# Minibinder mutations at the interface with UPF0250 protein ADG881_135

The target is UPF0250 protein ADG881_135 from Alcanivoracaceae.

Target sequence: MAIQEHLWEFPHDMQLKVMGAVDAPLEDALIEILTTHLDDFDADKHLSSKPSSKGTFISFTAQVTMRNREQVEAIYKALNDSPHVKITL

Starting binder sequence: SRARRRIRRAARRLRRAADPDNDEHWLLNQMVRTLAESLLPVAGSEELVERFERLAERLTRIFRAGEPHDYRPERREGLRLNAAIMAEEASQ

In silico complex, binder last:
């Protein structure tokens, strides 16, 4: 395995997709994680969602601006550690 | 390009195999659709395209079988594939 080098230029605008069960407090968990690590995240403006056809899952799309690699890593770690998150992309 | 047609074909086959009344199918289809969109700009990587195809084709077979299935291994592969796509995109 070669050592990977990421050469992202910051600030880096991206869409973050997070999916989980509708009956979990996923929205609140996601907003808490994003506002903890991002100064400019506004859920009213930057967060949208789409429920599954039968309504048991929900997909959130967050428009975020990453300011450095440490912020990216912290956000992905928090999402991966959350019991409410089934998929982060 | 041929790689982009392969990606779109595999994603389309999964979408068509999904049972509209099965929300687990919806979840995995959303995952594969997102991966396909992310893969298109780096479709020159044959390794990533083949890996995507294997995942999508495996899910298609599982959907068609119609049995309950634990998708944790497929979700984990999806996450690993997403990380590989992001790394490839960053390297140009």
């Amino acid at each position: 395995m070669a050592i990977q080098e990421h050469l992202w230029e910051f600030p880096h605008d991206m869409q973050l997709k997070v999916m989980g069960a509708v009956d979990a407090p996923l929205e609140d968990a996601l907003i808490e994680i994003l506002t903890t690590h991002l100064d400019d995240f506004d859920a009213d403006k930057h967060l949208s969602s789409k429920p599954s056809s039968k309504g048991t899952f929900i997909s959130f799309t967050a428009q975020v601006t990453m300011r450095n690699r440490e912020q990216v890593e912290a956000i992905y770690k928090a999402l991966n550690d959350s019991p409410h998150v089934k998929i982060t992309l | 390009s041929r790689a982009r047609r392969r990606i779109r074909r595999a994603a389309r086959r999964l979408r068509r195999a999904a049972d509209p009344d099965n929300d687990e199918h919806w979840l995995l289809n959303q995952m594969v659709r997102t991966l396909a969109e992310s893969l298109l700009p780096v479709a020159g990587s044959e390794e990533l395209v083949e890996r995507f195809e294997r995942l999508a084709e495996r899910l298609t077979r599982i959907f068609r079988a119609g049995e309950p299935h634990d998708y944790r291994p497929e979700r984990r592969e999806g996450l690993r594939l997403n990380a590989a796509i992001m790394a490839e995109e960053a390297s140009q």

All structures and binding effects described here are computational predictions, and none has been measured.

## Contacts along binder helices 2 and 4

The first design carries N82M, which replaces a helix 4 asparagine lying against the target's last residue, L89. The result is a large predicted loss, and the starting binder remains the parent sequence. The mutant cannot be placed on the target with confidence. One possibility is that this spot beside the target's C terminus suits a compact polar amide better than a longer, nonpolar side chain.

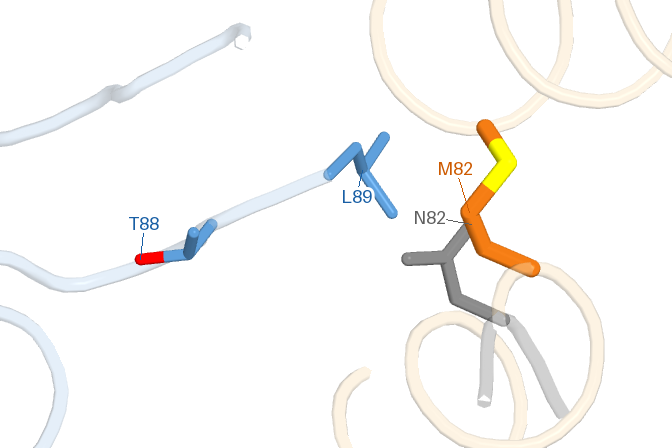
N82M beside target T88 and L89, with the old side chain in gray, the new one in orange and target residues in blue. In every panel, a dashed line is a polar contact in that particular model; only those that persist from model to model count as bonds in the text.

In helix 2, E24L substitutes leucine for a glutamate that rests on target F57. This too brings a large predicted loss. The leucine only grazes F57, which suggests that a side chain must reach the ring properly and that hydrophobicity alone is not enough.

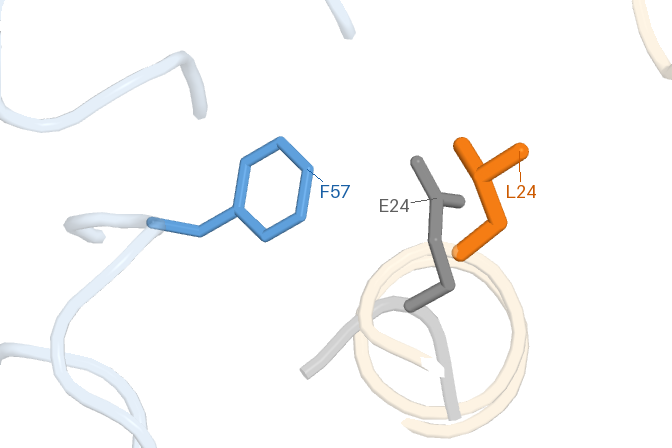
E24L next to target F57.

Binder W26 lies across target K50, P51, S52 and F57, and W26F reduces its double ring to a single one. A large predicted loss follows, with no reliable binding mode. Phenylalanine is presumably too small to cover the surface spanned by the indole.

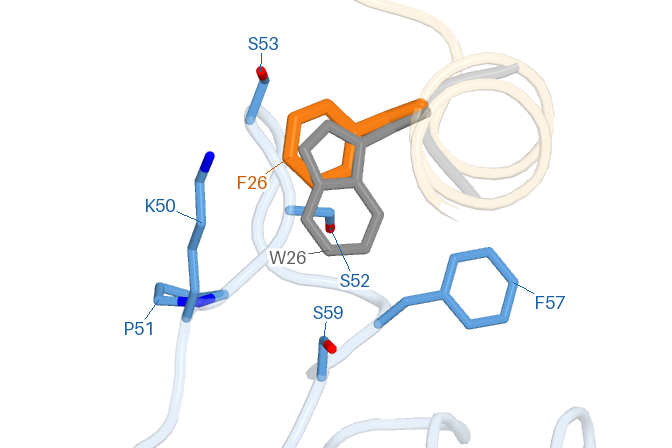
W26F laid onto the earlier design's pose, with target K50, P51, S52, S53, F57 and S59.

## The edge of the interface and beyond

R4E/E46R reverses one charge in helix 1 and another in helix 3, at positions with no persistent target contact. The pair yields a predicted gain and becomes part of the parent sequence. Neither new residue engages the target, so contacts do not explain the result. Altered electrostatics within the binder may contribute, but the two mutations cannot be credited separately.

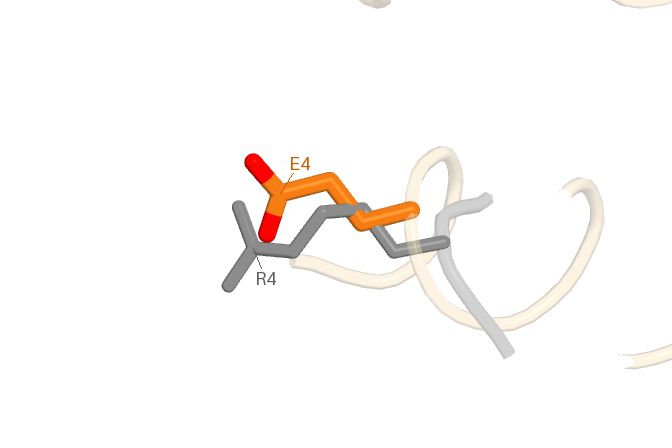
R4E, with no target residue near enough to be drawn.

L28M changes a helix 2 leucine that also lacks a steady partner on the target. The design shows a predicted gain, and M28 is carried forward. The methionine makes glancing contact with target I87. Its longer, flexible side chain may extend the hydrophobic face of the helix, although so light a contact is weak evidence.

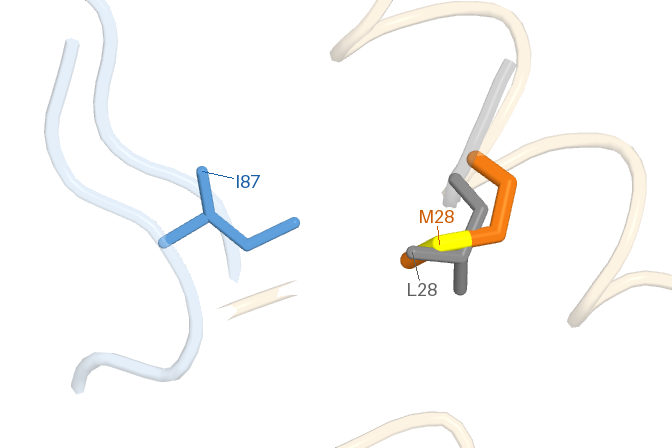
L28M near target I87.

Next, S45N alters a binder loop residue that has no lasting contact with the target. It gives a predicted loss and is dropped. N45 likewise stays clear of the target, while binder L35 loses contact with target L89. Any effect is probably indirect, and the contacts do not establish its cause.

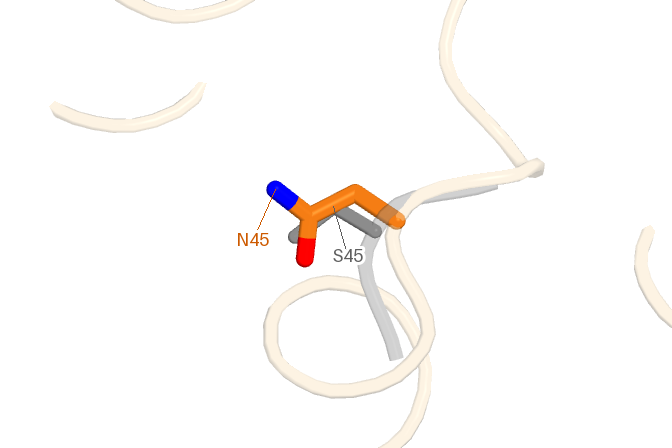
S45N, with no target residue within drawing range.

## The start of helix 2 and the target's S52–T56 loop

E24Y puts an aromatic ring in place of the glutamate against target F57. Relative to the parent sequence, this is a predicted loss. Tyrosine keeps the F57 contact, though binder L35 again parts from target L89. Retaining F57 may explain why the setback is milder than with leucine. Both replacements remove a negative charge, which may be useful near this lysine-bearing part of the target.

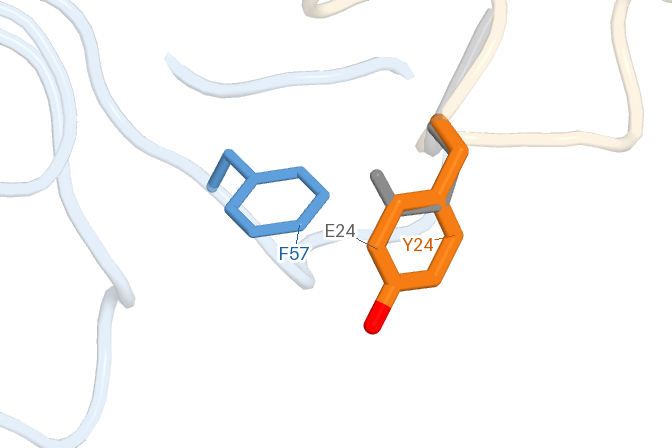
E24Y next to target F57.

Binder D23 hydrogen-bonds to target S52 and T56 and to the loop backbone from S53 to T56, while also resting against S52, K54, T56 and F57. D23L, which gives it a nonpolar side chain of similar size, produces a large predicted loss. The binder adopts a different pose, with L23 against target W8 and H12 and its backbone hydrogen-bonded to that of H6. Leucine's side chain cannot accept hydrogen bonds, so the mutation probably removes what anchors helix 2 to the loop.

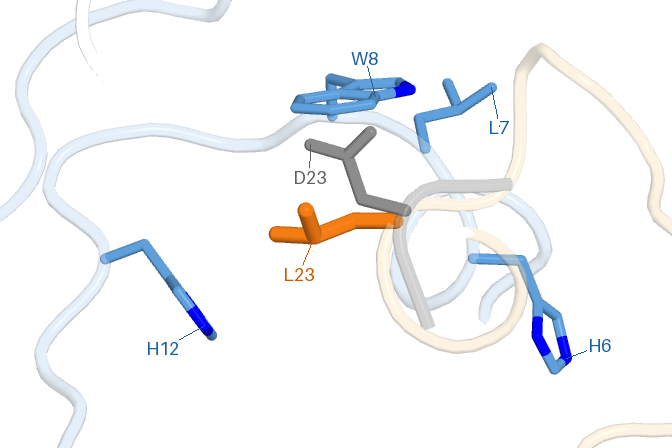
D23L with the old binder laid onto the new pose, showing target H6, L7, W8 and H12.

W26Y exchanges the indole spanning target K50, P51, S52 and F57 for a phenol. The predicted loss is again large. Y26 reaches only S52 and F57, and the pose shifts, costing binder D23 its close fit against S52 and its bonds to the K54 and G55 backbone. Binder R75 gains a hydrogen bond to the target K86 backbone, and binder L79 and M86 meet target I3 and M14, respectively. These additions apparently cannot make up for a smaller ring and a loosened hold on the loop.

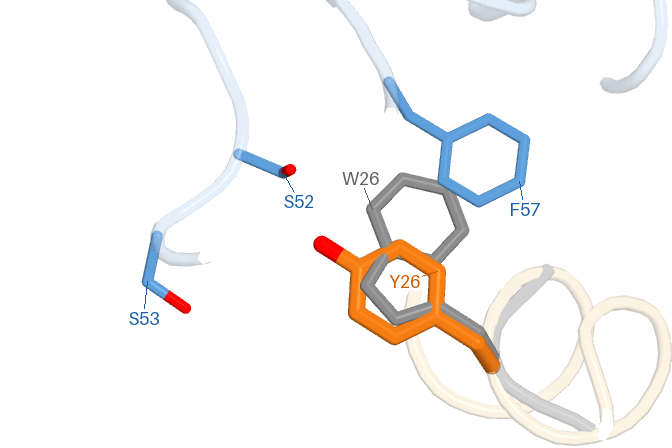
W26Y with the old binder laid onto the new pose, showing target S52, S53 and F57.

## Helix 4 and the target's C-terminal strand

R75I replaces a helix 4 arginine that touches target I87 and holds its positive charge near target K86. The outcome is a predicted gain, and I75 joins E4, M28 and R46 in the parent sequence. Isoleucine preserves the I87 contact. Elsewhere, binder M86 picks up target M1, and binder L35 leaves target L89, so that contact seems dispensable. The likely benefit is relief of charge repulsion with nonpolar packing retained.

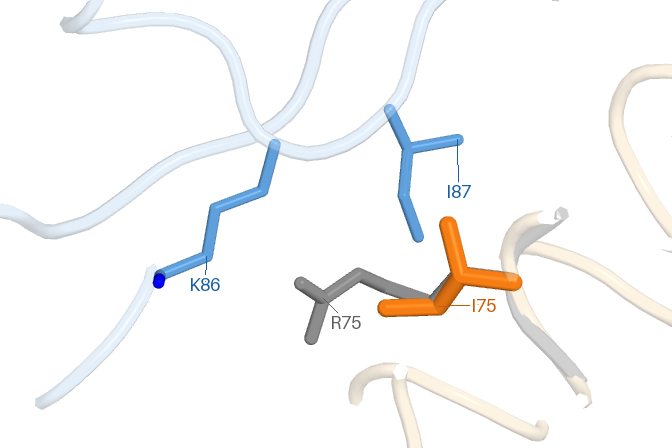
R75I beside target K86 and I87.

## The loop-binding site and outlying positions

D23G/E24Y removes the side chain bonded to the target loop and puts tyrosine at the neighboring position facing target F57. Together they cause a large predicted loss. G23 merely brushes T56 and F57, while Y24 lies against F57. Binder W26 adds target I58, but binder M86 loses target M1 and Y76, and binder A90 loses target W8. The missing aspartate hydrogen bonds are a plausible cause, though E24Y was also unfavorable alone.

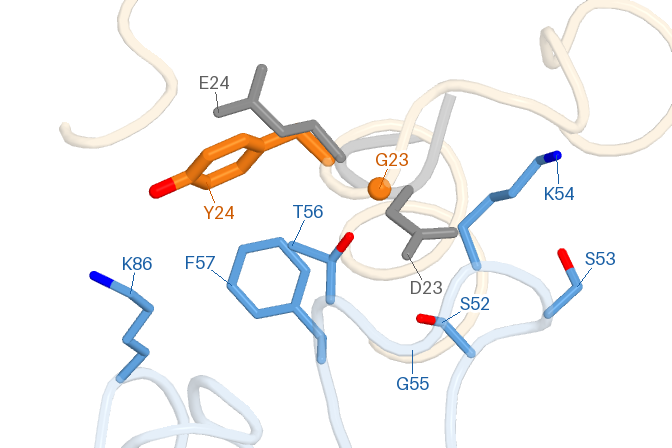
D23G/E24Y with target residues S52 through F57 and K86.

W26L/A90L changes both the tryptophan over target K50, P51, S52 and F57 and a helix 4 alanine touching target W8. This design registers a large predicted loss. In a shifted pose, L26 meets T56 and F57, and L90 only skims target H12. Binder L27, T34 and L35 gain target K86, M19 and L89, respectively, while binder D23 loses S52 and its bond to the K54 backbone. The shift resembles that with W26Y and points toward position 26, but a contribution from A90L cannot be excluded.

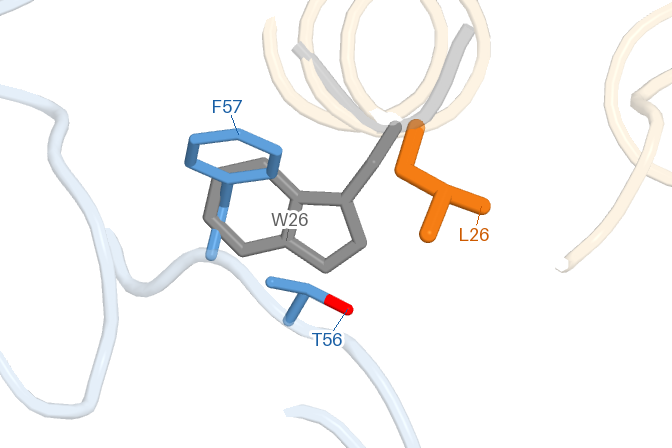
W26L with the old binder laid onto the new pose, showing target T56 and F57.

With D23V, a β-branched, nonpolar residue takes the place of the aspartate bonded to target S52, T56 and the loop backbone. A large predicted loss results, and the binder's placement becomes uncertain. As with leucine, the probable reason is that valine offers the loop no side-chain hydrogen bonds.

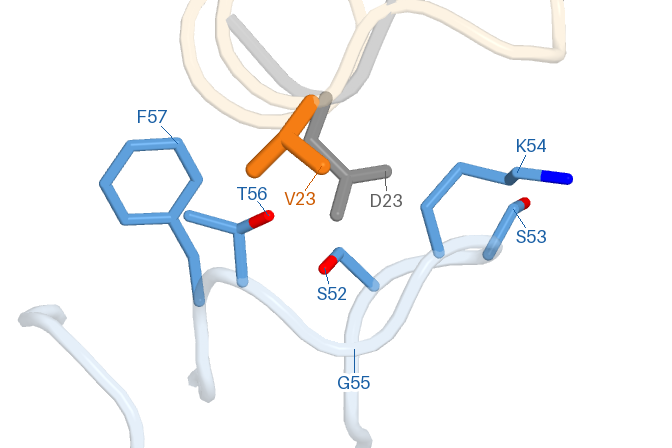
D23V laid onto the earlier design's pose, with target residues S52 through F57.

P20D introduces a negative charge in the binder loop before helix 2, where proline lightly touches target S53 and K54. Predicted binding is essentially unchanged, and the parent sequence keeps P20. The aspartate makes only faint contact with S53 and shows no pairing with K54, suggesting that the position is too peripheral for this change to matter.

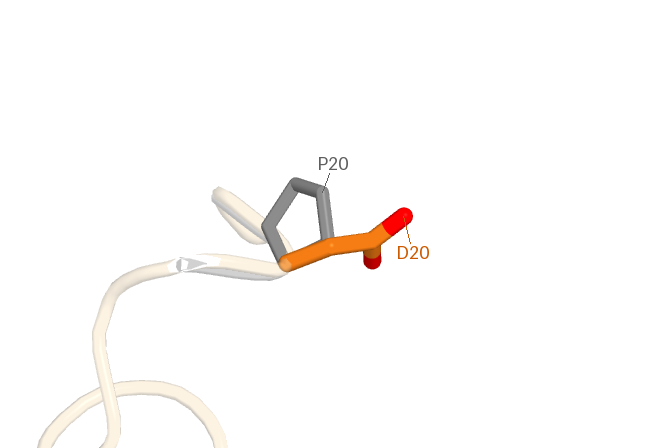
P20D, with no target residue close enough to appear.

D23F/R33E replaces the loop-binding aspartate with a bulky ring and reverses the charge of a helix 2 arginine near target K50. The combination leads to a large predicted loss, with no dependable model of the complex. R33E could in principle relieve repulsion from K50, but any benefit may be masked by removal of the aspartate. Its own effect remains unknown.

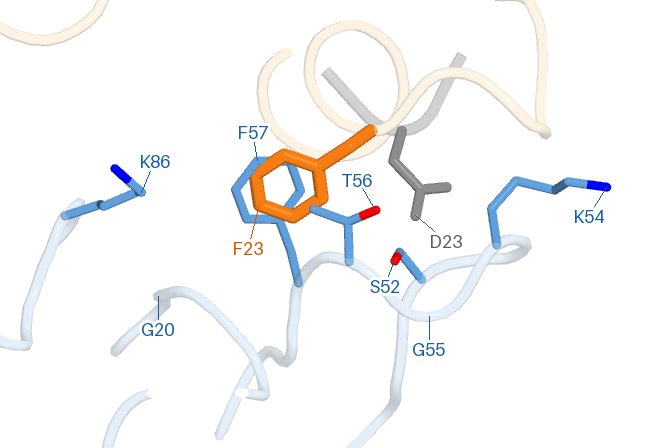
D23F laid onto the earlier design's pose, with target G20, S52, K54, G55, T56, F57 and K86.

W26R places a flexible, positively charged side chain where the indole covers target K50, P51, S52 and F57. The design suffers a large predicted loss. R26 hydrogen-bonds to T56 and lies against T56 and F57 as the pose shifts. Binder Q30 gains a hydrogen bond to target S59, and binder L27 and L35 reach target K86 and L89, but D23 loses S52 and its bond to the K54 backbone. Taken together, the replacements suggest that tryptophan's broad ring system helps hold D23 in register with the loop.

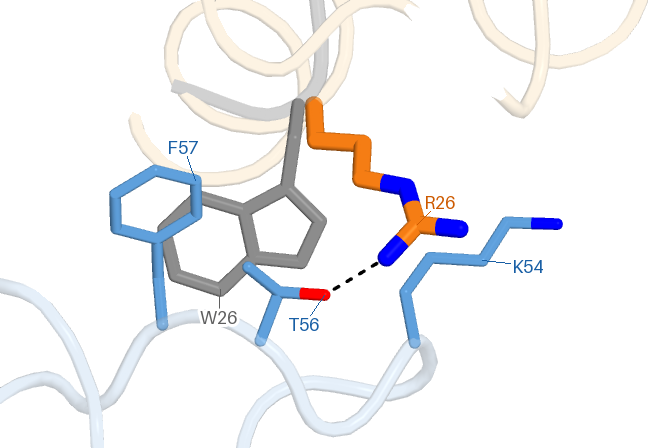
W26R with the old binder laid onto the new pose, showing target K54, T56 and F57.

Binder L27 sits among target M19, F57 and I87, and L27E puts a carboxylate there. The mutation incurs a large predicted loss and leaves no trustworthy pose. Burying a charge among these nonpolar side chains would likely cost both hydration and hydrophobic packing.

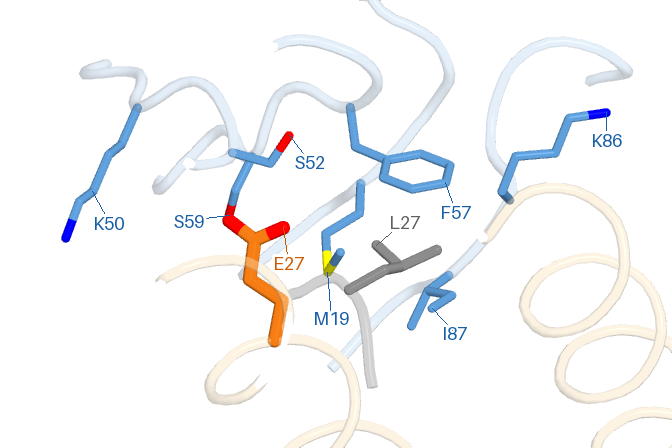
L27E with target M19, K50, S52, F57, S59, K86 and I87.

D23Q/A90V swaps the loop-binding aspartate for a longer, neutral amide and enlarges the alanine against target W8. The pair gives a large predicted loss. Q23 still hydrogen-bonds to target S52, S53 and the K54 backbone and touches K54, T56 and F57, but the bonds to G55 and T56 are gone. V90 contacts target L7 and W8, binder D21 and W26 gain target K54 and I58, and binder M86 loses target M1. In line with the other variants at position 23, the loop may need aspartate's short reach and charge, although A90V could share the responsibility.

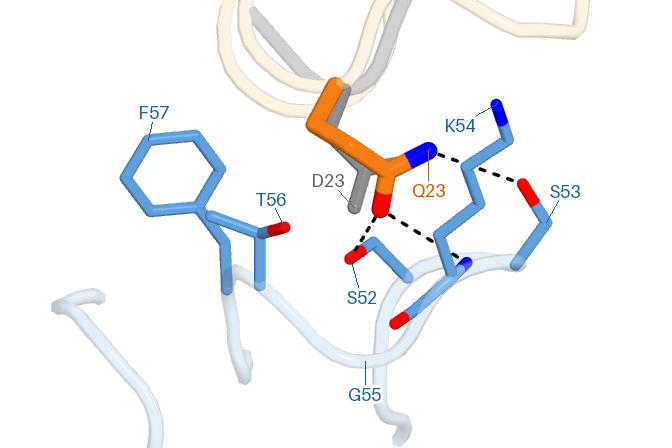
D23Q with target residues S52 through F57.

## The interface as a whole

The best design is R4E/L28M/E46R/R75I, which shows a large predicted gain over the starting binder and has a confidently modelled interface.

Final binder sequence: SRAERRIRRAARRLRRAADPDNDEHWLMNQMVRTLAESLLPVAGSRELVERFERLAERLTRIFRAGEPHDYRPEIREGLRLNAAIMAEEASQ

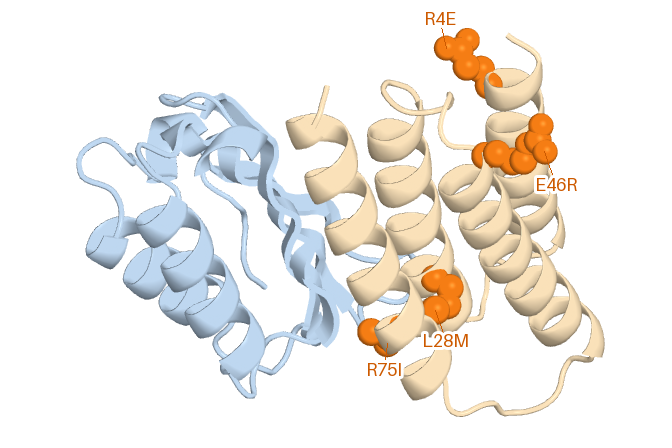
The final complex, with the target in pale blue, the binder in pale orange and side chains that differ from the start as orange spheres.

The predictions favor a binder that combines a polar anchor in the target's S52–T56 loop with nonpolar packing on the adjoining strands. At binder position 23, they favor aspartate, whose short carboxylate bonds to the loop's hydroxyls and backbone. At position 26 they favor tryptophan, spanning target K50, P51, S52 and F57, and at position 27 a hydrophobic residue such as leucine against target M19, F57 and I87. Glutamate is preferred to leucine or tyrosine at position 24, and asparagine to methionine at position 82. At position 75, uncharged isoleucine suits target I87 and its neighbor K86 better than arginine does.

Other modelled contacts are not tested individually. Binder Q30, M31 and T34 cover target K17, M19, I87 and L89, while binder L79, A83, M86 and A90 cover target I87, M1, W8 and Y76. Methionine at position 28 and the R4E/E46R pair are also favored, despite little or no direct contact.

The predictions argue against replacing D23 or W26, even with related residues, against introducing a charge at position 27, and against keeping a positive charge beside target K86. In these designs, contacts gained elsewhere never compensate for a disturbed hold on the target loop.